Mutating a nanobody against a halobacterial output domain protein

The target was a halobacterial output domain-containing protein from an unclassified member of the Halobacteriales, and the sequence used may represent just one domain of it.

Target sequence: MESVPGRIVGRIVNEVARETGRDPVALPPLYEIVDPDALSVVVETLDNGTVAFRYAECEVALQSGEGIDVRPVDQSGDERTGASEHLE

The site comprised a largely hydrophobic helical stretch, acidic at one end, and a neighboring strand. The binder was a 119-residue nanobody, numbered here sequentially along its chain rather than by an antibody scheme.

Starting nanobody: QVQLQESGGGLVQSGGSLRLSCAASRNINTLFLVGWYRQAPGNQRELVASILRAGVVAYVDSVKGRFTISRDIAENTVYLQMNSLNPEDTAVYYCKGMARRGGETYEYWGKGTQVTVSS

Predicted complex (target, then binder):
């Protein structure tokens, strides 16, 4: 049986790599952002639904039973800065 | 091991709002997936919305923009805010949680809460 989580992960990483012009191996590990098993359960269970999240400075949207849509996010991509208290 | 208890259901007029709560008996962060399902009479139970451990959310298209799933870790509770309700949302709503232990996946279900939307 093909691993649905592995196929979804690979498709997301490849699409983000293509969108950002980066080597797939240079992207952050997807599993640090979303649990692949959980993602697979949701994608396989939803009847006409959407999962969306940010990954590697892109907005990733998965439509159940359809393709994967990846768009760049117009944000600085500063992930760690609790930000609001620093006026910089 | 984990018990889930839904509340917040009831009777509401079309266009109205309800907030469902799913309280967990243990730290809700141990659930890598929490979802709201619904079942209308004569139908199969269907997934409505889910929230993953990292806060990633998913919705069936028929509720997107109207329903919002959220999690309050301090209260060990997942919520489903339901706005702009219509009669087709009438169903028993169930909370489901999934946990992983030793490579095995475990499912936990609440007993359900009735939502009835009158036209």
């Amino acid at each position: 049986m093909e691993s649905v989580p592995g196929r979804i992960v690979g498709r997301i990483v490849n699409e983000v790599a293509r969108e950002t012009g980066r080597d797939p191996v240079a992207l952050p590990p997807l599993y640090e952002i979303v649990d692949p098993d959980a993602l697979s359960v949701v994608v396989e269970t939803l009847d006409n639904g959407t999962v969306a999240f940010r990954y590697a400075e892109c907005e990733v949207a998965l439509q159940s039973g359809e393709g994967i849509d990846v768009r760049p996010v117009d944000q600085s991509g500063d992930e760690r800065t609790g930000a609001s208290e620093h006026l910089e | 091991q984990v018990q889930l208890q839904e509340s917040g259901g009831g009777l509401v007029q079309s266009g109205g709002s309800l907030r469902l709560s799913c309280a967990a008996s243990r730290n809700i962060n141990t659930l890598f997936l929490v979802g709201w399902y619904r079942q209308a009479p004569g139908n199969q139970r269907e997934l409505v919305a889910s929230i993953l451990r990292a806060g990633v959310v998913a919705y069936v298209d028929s509720v997107k923009g109207r329903f919002t799933i959220s999690r309050d870790i301090a209260e060990n509770t997942v919520y489903l805010q339901m706005n702009s309700l219509n009669p087709e949302d009438t169903a028993v709503y169930y909370c489901k949680g999934m946990a992983r232990r030793g490579g095995e996946t475990y499912e936990y279900w609440g007993k359900g809460t009735q939502v009835t939307v009158s036209s």

All structures and binding changes described here were predicted computationally, and none was confirmed by measurement. Each mutant was made from, and compared with, the best design so far, called the template. Mutations always refer to the nanobody.

At the outset, the nanobody's Phe32, Leu33, Tyr37, Leu47, Leu52 and Met98 covered the target's helical face from Ala38 to Leu46. Its Val56, Ala58, Tyr59 and Asp61 lay along the target's strand and the loop before it, while its Arg100 formed salt bridges with target Asp35 and Asp37.

The first mutant, p.Val56Leu+p.Ala58His, was predicted to be at a large disadvantage against the template. In CDR2, Val56 had rested against target Val34 and Phe53, and Ala58 against target Val51. The mutant could not be placed reliably on the target. Both side chains had grown, so crowding beside the strand was plausible, but neither could be blamed individually.

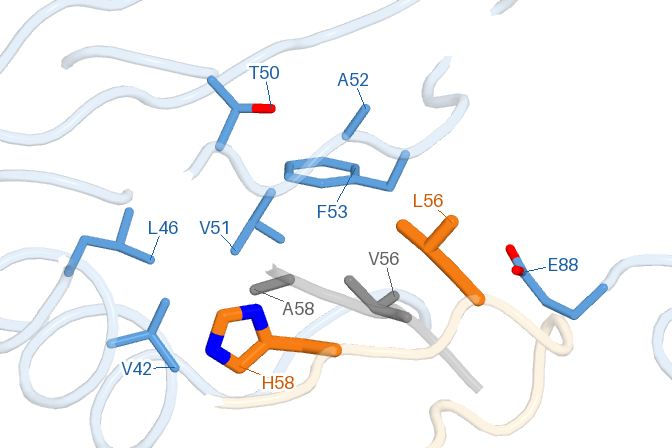
The p.Val56Leu+p.Ala58His changes near target Val51 and Phe53, with old side chains gray, new ones orange and target residues blue. Throughout, dashed lines are the polar contacts of just the one model drawn; the text follows the consensus of the predictions, so the two can differ.

With p.Val57Ile in place, the binder was predicted to underperform the template by a wide margin. Val57 in CDR2 had only grazed target Thr50, Val51 and Ala52. Ile57 made a backbone hydrogen bond with target Ala52, but the binder's Leu33 lost target Val42 and its Tyr37 lost target Thr45. A gain on the strand may have come at the expense of the helix.

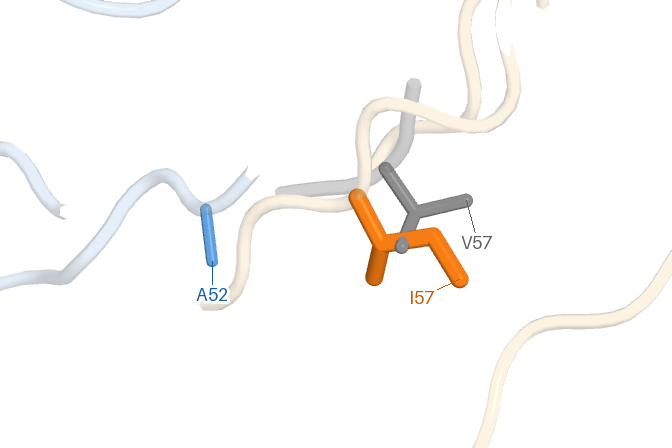
The p.Val57Ile mutation beside target Ala52.

Modeling p.Ala54Ser suggested that it enhanced binding. Ala54 in CDR2 had scarcely reached target Ile33, whereas Ser54 formed a hydrogen bond to that residue's backbone. A hydroxyl can satisfy an exposed backbone group while adding little bulk, which probably explained the gain. This mutant became the template.

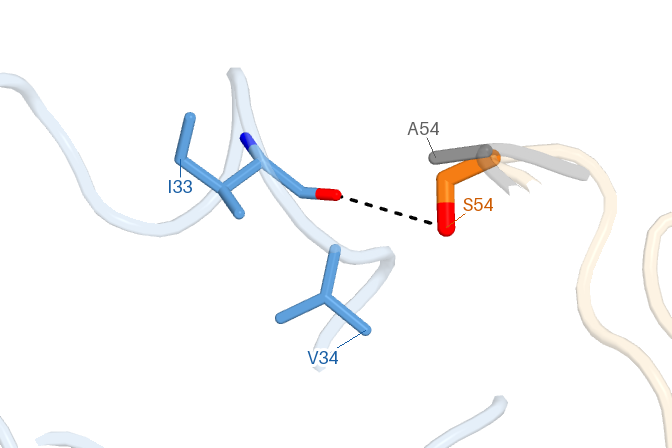
The p.Ala54Ser mutation with target Ile33 and Val34.

Predicted binding strength for p.Ser54Ala+p.Ala58Leu was far lower than for the template. No dependable bound arrangement emerged to replace the binder's Ser54 hydrogen bond and its Ala58 contact with target Val51. Because restoring Ala54 simply recreated the starting nanobody, this mutant differed from the start only by Leu58. That pointed to a shortage of room over target Val51.

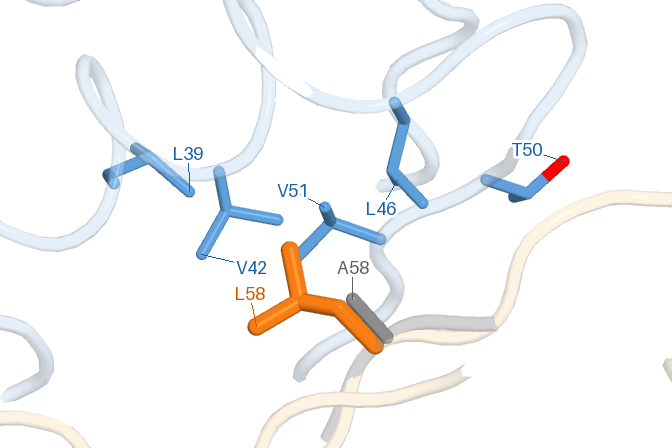
The p.Ala58Leu mutation overlaid on the template complex, near target Leu46, Thr50 and Val51.

The binder bearing p.Ser50Ile+p.Met98Trp was predicted to engage the target less tightly than the template did. Ile50 in CDR2 pressed against target Val42, which serine had only brushed, and Trp98 in CDR3 kept methionine's contact with target Val41. However, the binder's Ser54 lost its hydrogen bond. The extra bulk may have shifted the nanobody, so more hydrophobic contact did not guarantee a better fit.

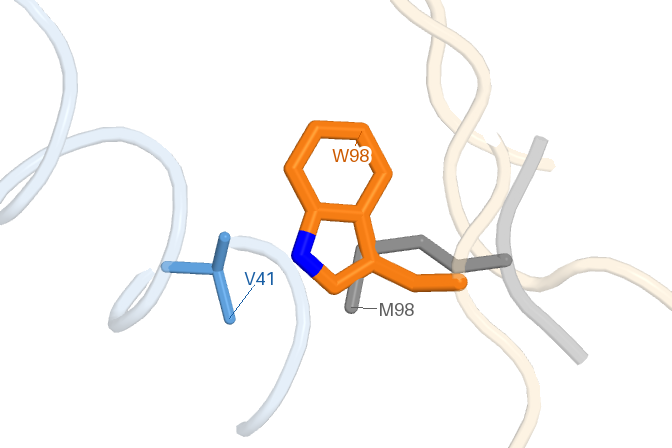
The p.Met98Trp mutation beside target Val41.

Comparing p.Leu33Val+p.Leu52Arg with the template gave the template a large predicted advantage. Leu33 in CDR1 had contacted target Val41 and Val42, and Leu52 in CDR2 had contacted target Ala38. The mutant's position on the target was uncertain. Arginine put a long, charged side chain against a nonpolar surface, making it the likelier culprit, though this pair could not establish that.

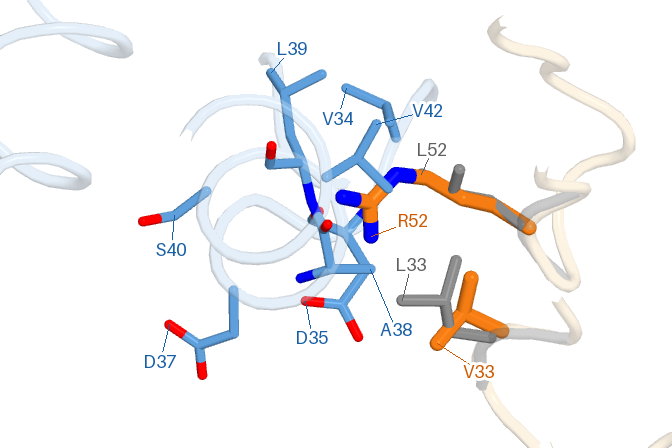
The p.Leu33Val+p.Leu52Arg changes overlaid on the template complex, near target Ala38, Leu39 and Val42.

With p.Ser50Arg+p.Val56Pro, the binder appeared in the model to fall far short of the template, and no convincing complex was found. Ser50 had sat just within reach of target Val42, and Val56 against target Val34 and Phe53. Arginine could have forced a charge into the hydrophobic interface, while proline could have distorted CDR2. Either might have been enough.

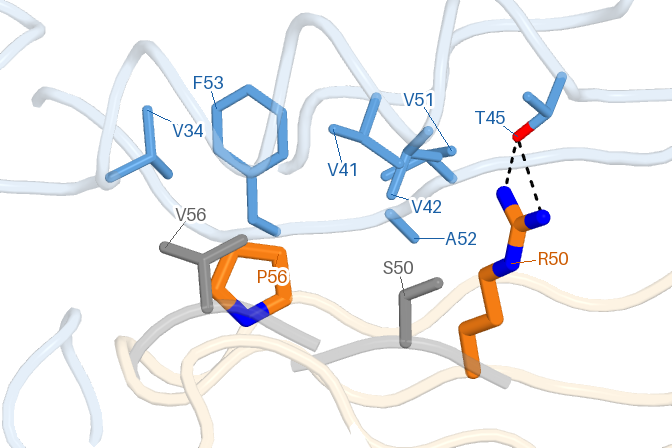
The p.Ser50Arg+p.Val56Pro changes near target Val34, Val42 and Phe53.

The mutant p.Leu33Val+p.Ala58Gly was modeled as improving binding. Val33 kept target Val42 and exchanged target Val41 for Ala38. Gly58 only skimmed target Leu46, Thr50 and Val51, giving up alanine's firmer contact with the last. Elsewhere, the binder's Ser50 settled against target Val42 and its Leu52 gained target Leu39, although the Ser54 hydrogen bond disappeared. Trimming the two side chains may have let the nanobody sit closer to the helix. Both mutations were carried forward in the new template.

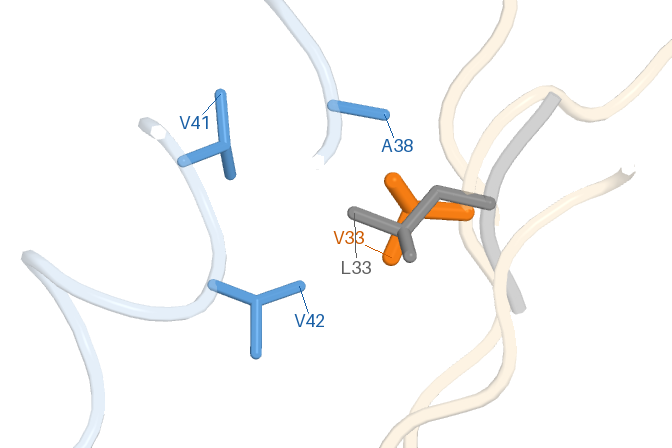
The p.Leu33Val mutation with target Ala38, Val41 and Val42.

Computed binding for p.Phe32Ile+p.Arg100Pro was much weaker than for the template. Ile32 in CDR1 retained phenylalanine's contact with target Ala38, but Pro100 in CDR3 made no lasting contact where arginine had paired with target Asp35. The binder's Leu52 gained target Val34, while its Asp61 lost a hydrogen bond to target Thr50. Removing the positive charge opposite the acidic patch was a reasonable explanation, but was not tested alone.

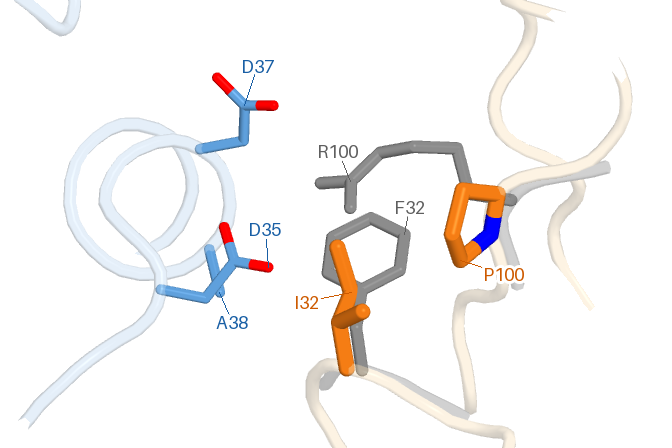
The p.Phe32Ile+p.Arg100Pro changes near target Asp35, Asp37 and Ala38.

The binder carrying p.Val57Leu was expected to hold the target about as tightly as the template did. Leu57 replaced valine's glancing contacts along the strand with a backbone hydrogen bond to target Ala52. Isoleucine had made the same bond in an earlier template, but this time no helix contacts were lost. The bond itself seemed to add little, and the template kept Val57.

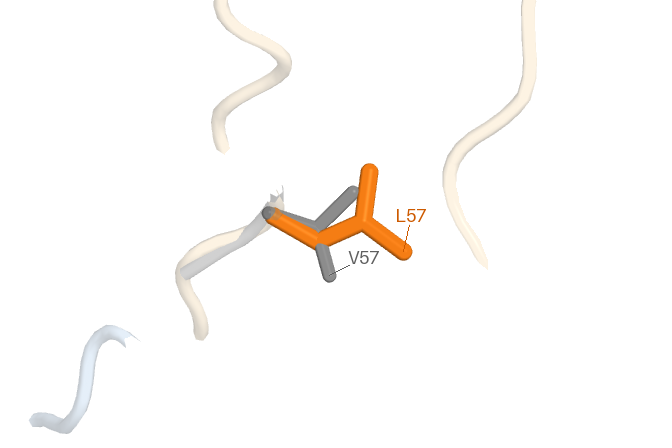
The p.Val57Leu mutation in the nanobody.

For p.Phe32Lys against the template, the prediction was roughly a tie. Lys32 gave up phenylalanine's contact with target Ala38 and formed a salt bridge with target Asp35, while the binder's Arg100 lost its bridge to that same aspartate. One positive charge had apparently just replaced another. The mutation was not kept.

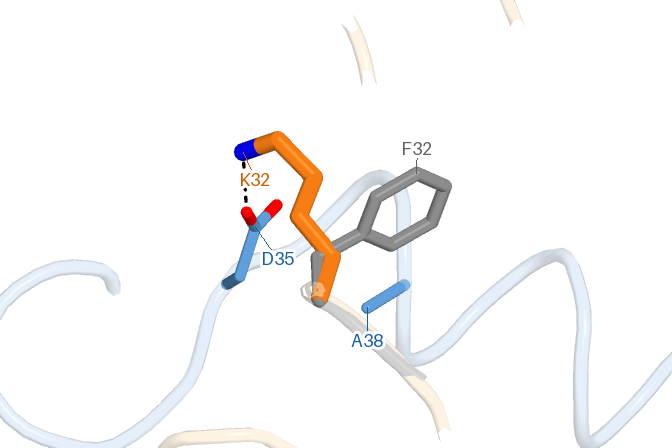
The p.Phe32Lys mutation with target Asp35 and Ala38.

With p.Leu52Pro+p.Tyr59Asp in place, predicted binding fell far below the template's, and the mutant had no well-defined position on the target. Leu52 had by now spanned target Ala38, Leu39 and Val42, and Tyr59 had shared a backbone hydrogen bond with target Thr50. Proline would shorten that hydrophobic reach and constrain CDR2, and aspartate would add negative charge near an acidic target. Their effects could not be separated.

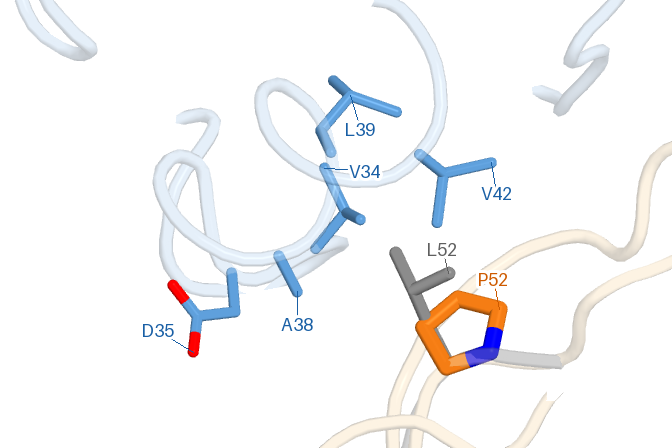
The p.Leu52Pro mutation overlaid on the template complex, near target Ala38, Leu39 and Val42.

In the model, p.Val33Leu+p.Met98Gln left binding essentially unaffected. Leu33 again contacted target Val41 and Val42 instead of Ala38 and Val42. Gln98 kept only a faint hold on target Val41, and the binder's Asp61 gained target Gly49. Leucine may have covered the surface that methionine vacated. The template stayed unchanged.

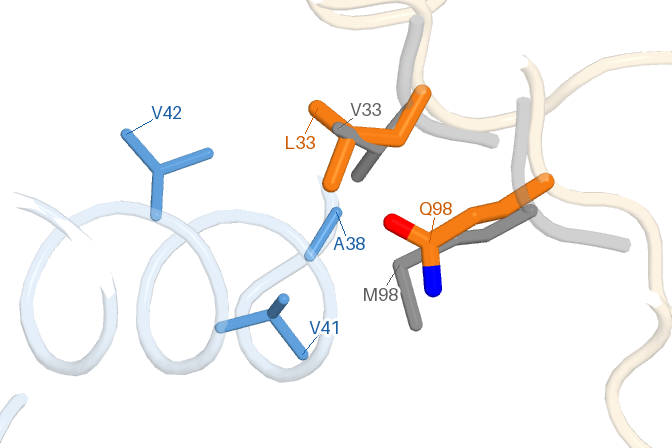
The p.Val33Leu+p.Met98Gln changes with target Ala38, Val41 and Val42.

Predicted binding strength for p.Phe32Asn+p.Val33Ile was higher than for the template. Ile33 reached target Ala38, Val41 and Val42 together, adding Val41 to valine's contacts. Asn32 lay only lightly against target Asp35 and Ala38, relinquishing phenylalanine's packing. The binder's Arg100 came to rest against target Asp37, while its Met98 left target Val41. Isoleucine's fuller coverage of the helix was an attractive explanation, though the credit belonged to the pair. This mutant became the template.

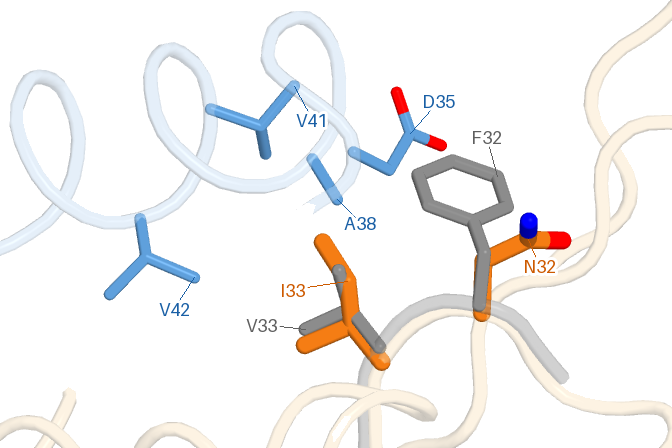
The p.Phe32Asn+p.Val33Ile changes with target Asp35, Ala38, Val41 and Val42.

The binder bearing p.Val57Tyr was computed to engage the target far less tightly than the template did. Tyr57 made only marginal contact with target Val51 and Ala52, much as valine had, and the binder's Arg100 no longer lay against target Asp37. These small changes did not explain so large a drop.

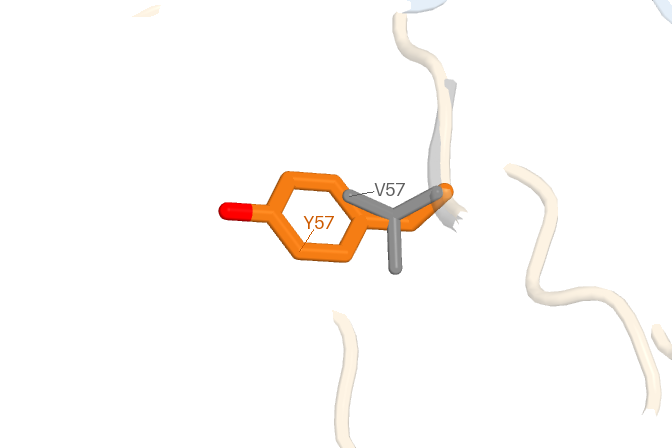
The p.Val57Tyr mutation in the nanobody.

Set against the template, p.Leu52Tyr was at a large predicted disadvantage. Leucine had fitted among target Ala38, Leu39 and Val42, but with tyrosine no trustworthy complex was obtained. This single mutation showed the position's sensitivity directly. Together with the arginine and proline mutants, it suggested a need for a moderately sized aliphatic side chain.

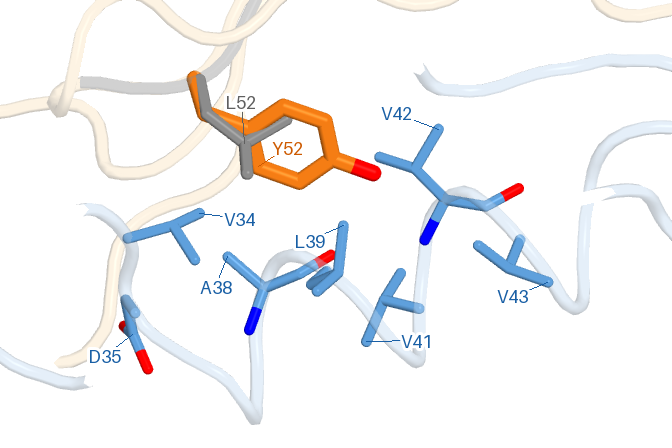
The p.Leu52Tyr mutation overlaid on the template complex, near target Ala38, Leu39 and Val42.

With p.Ile33Tyr+p.Tyr59His, the binder was predicted to do much worse than the template, and its placement was unresolved. Ile33 had covered target Ala38, Val41 and Val42, and Tyr59 had hydrogen-bonded to target Thr50. Histidine could in principle keep that backbone bond, so an oversized ring at position 33 was the stronger suspect, without proof.

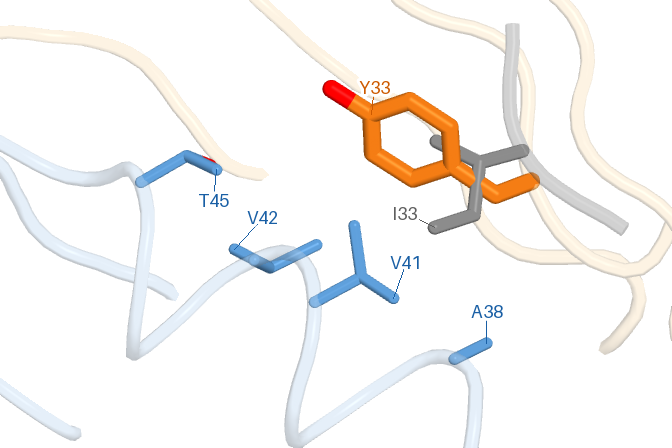
The p.Ile33Tyr mutation near target Ala38, Val41, Val42 and Thr45.

The best design overall differed from the start by p.Phe32Asn+p.Leu33Ile+p.Ala54Ser+p.Ala58Gly. It was predicted to bind far better than the starting nanobody, with a confidently modeled interface.

Final nanobody: QVQLQESGGGLVQSGGSLRLSCAASRNINTLNIVGWYRQAPGNQRELVASILRSGVVGYVDSVKGRFTISRDIAENTVYLQMNSLNPEDTAVYYCKGMARRGGETYEYWGKGTQVTVSS

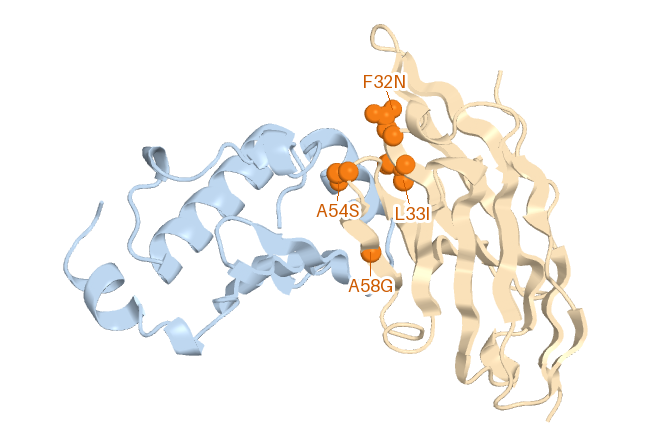
The final complex, with the target pale blue, the nanobody pale orange and side chains that differed from the start as orange spheres.

The predictions favored a close aliphatic fit to the target's helix, with the binder's Ile33 and Leu52 sharing target Ala38, Leu39, Val41 and Val42, and a small Ser50 beside them. Framework Tyr37 and Leu47, never varied, covered target Thr45 and Leu46. Along the strand, the favored binder had Val56 against target Val34 and Phe53, valine or leucine at 57, and very little bulk at 58. Its Tyr59 and Asp61 made backbone hydrogen bonds to target Thr50 and Asn48, respectively.

At the acidic end, the predictions favored keeping the binder's Arg100, which finished paired with target Asp37. Binder positions 32 and 98 tolerated polar residues, and serine at 54 helped when introduced, although its hydrogen bond did not persist. The changes to avoid, with less certainty for those tried only in pairs, were aromatic rings at 33, 52 or 57, isoleucine at 57, large side chains at 50 or 58, charges against the hydrophobic helix face, and prolines at contact positions.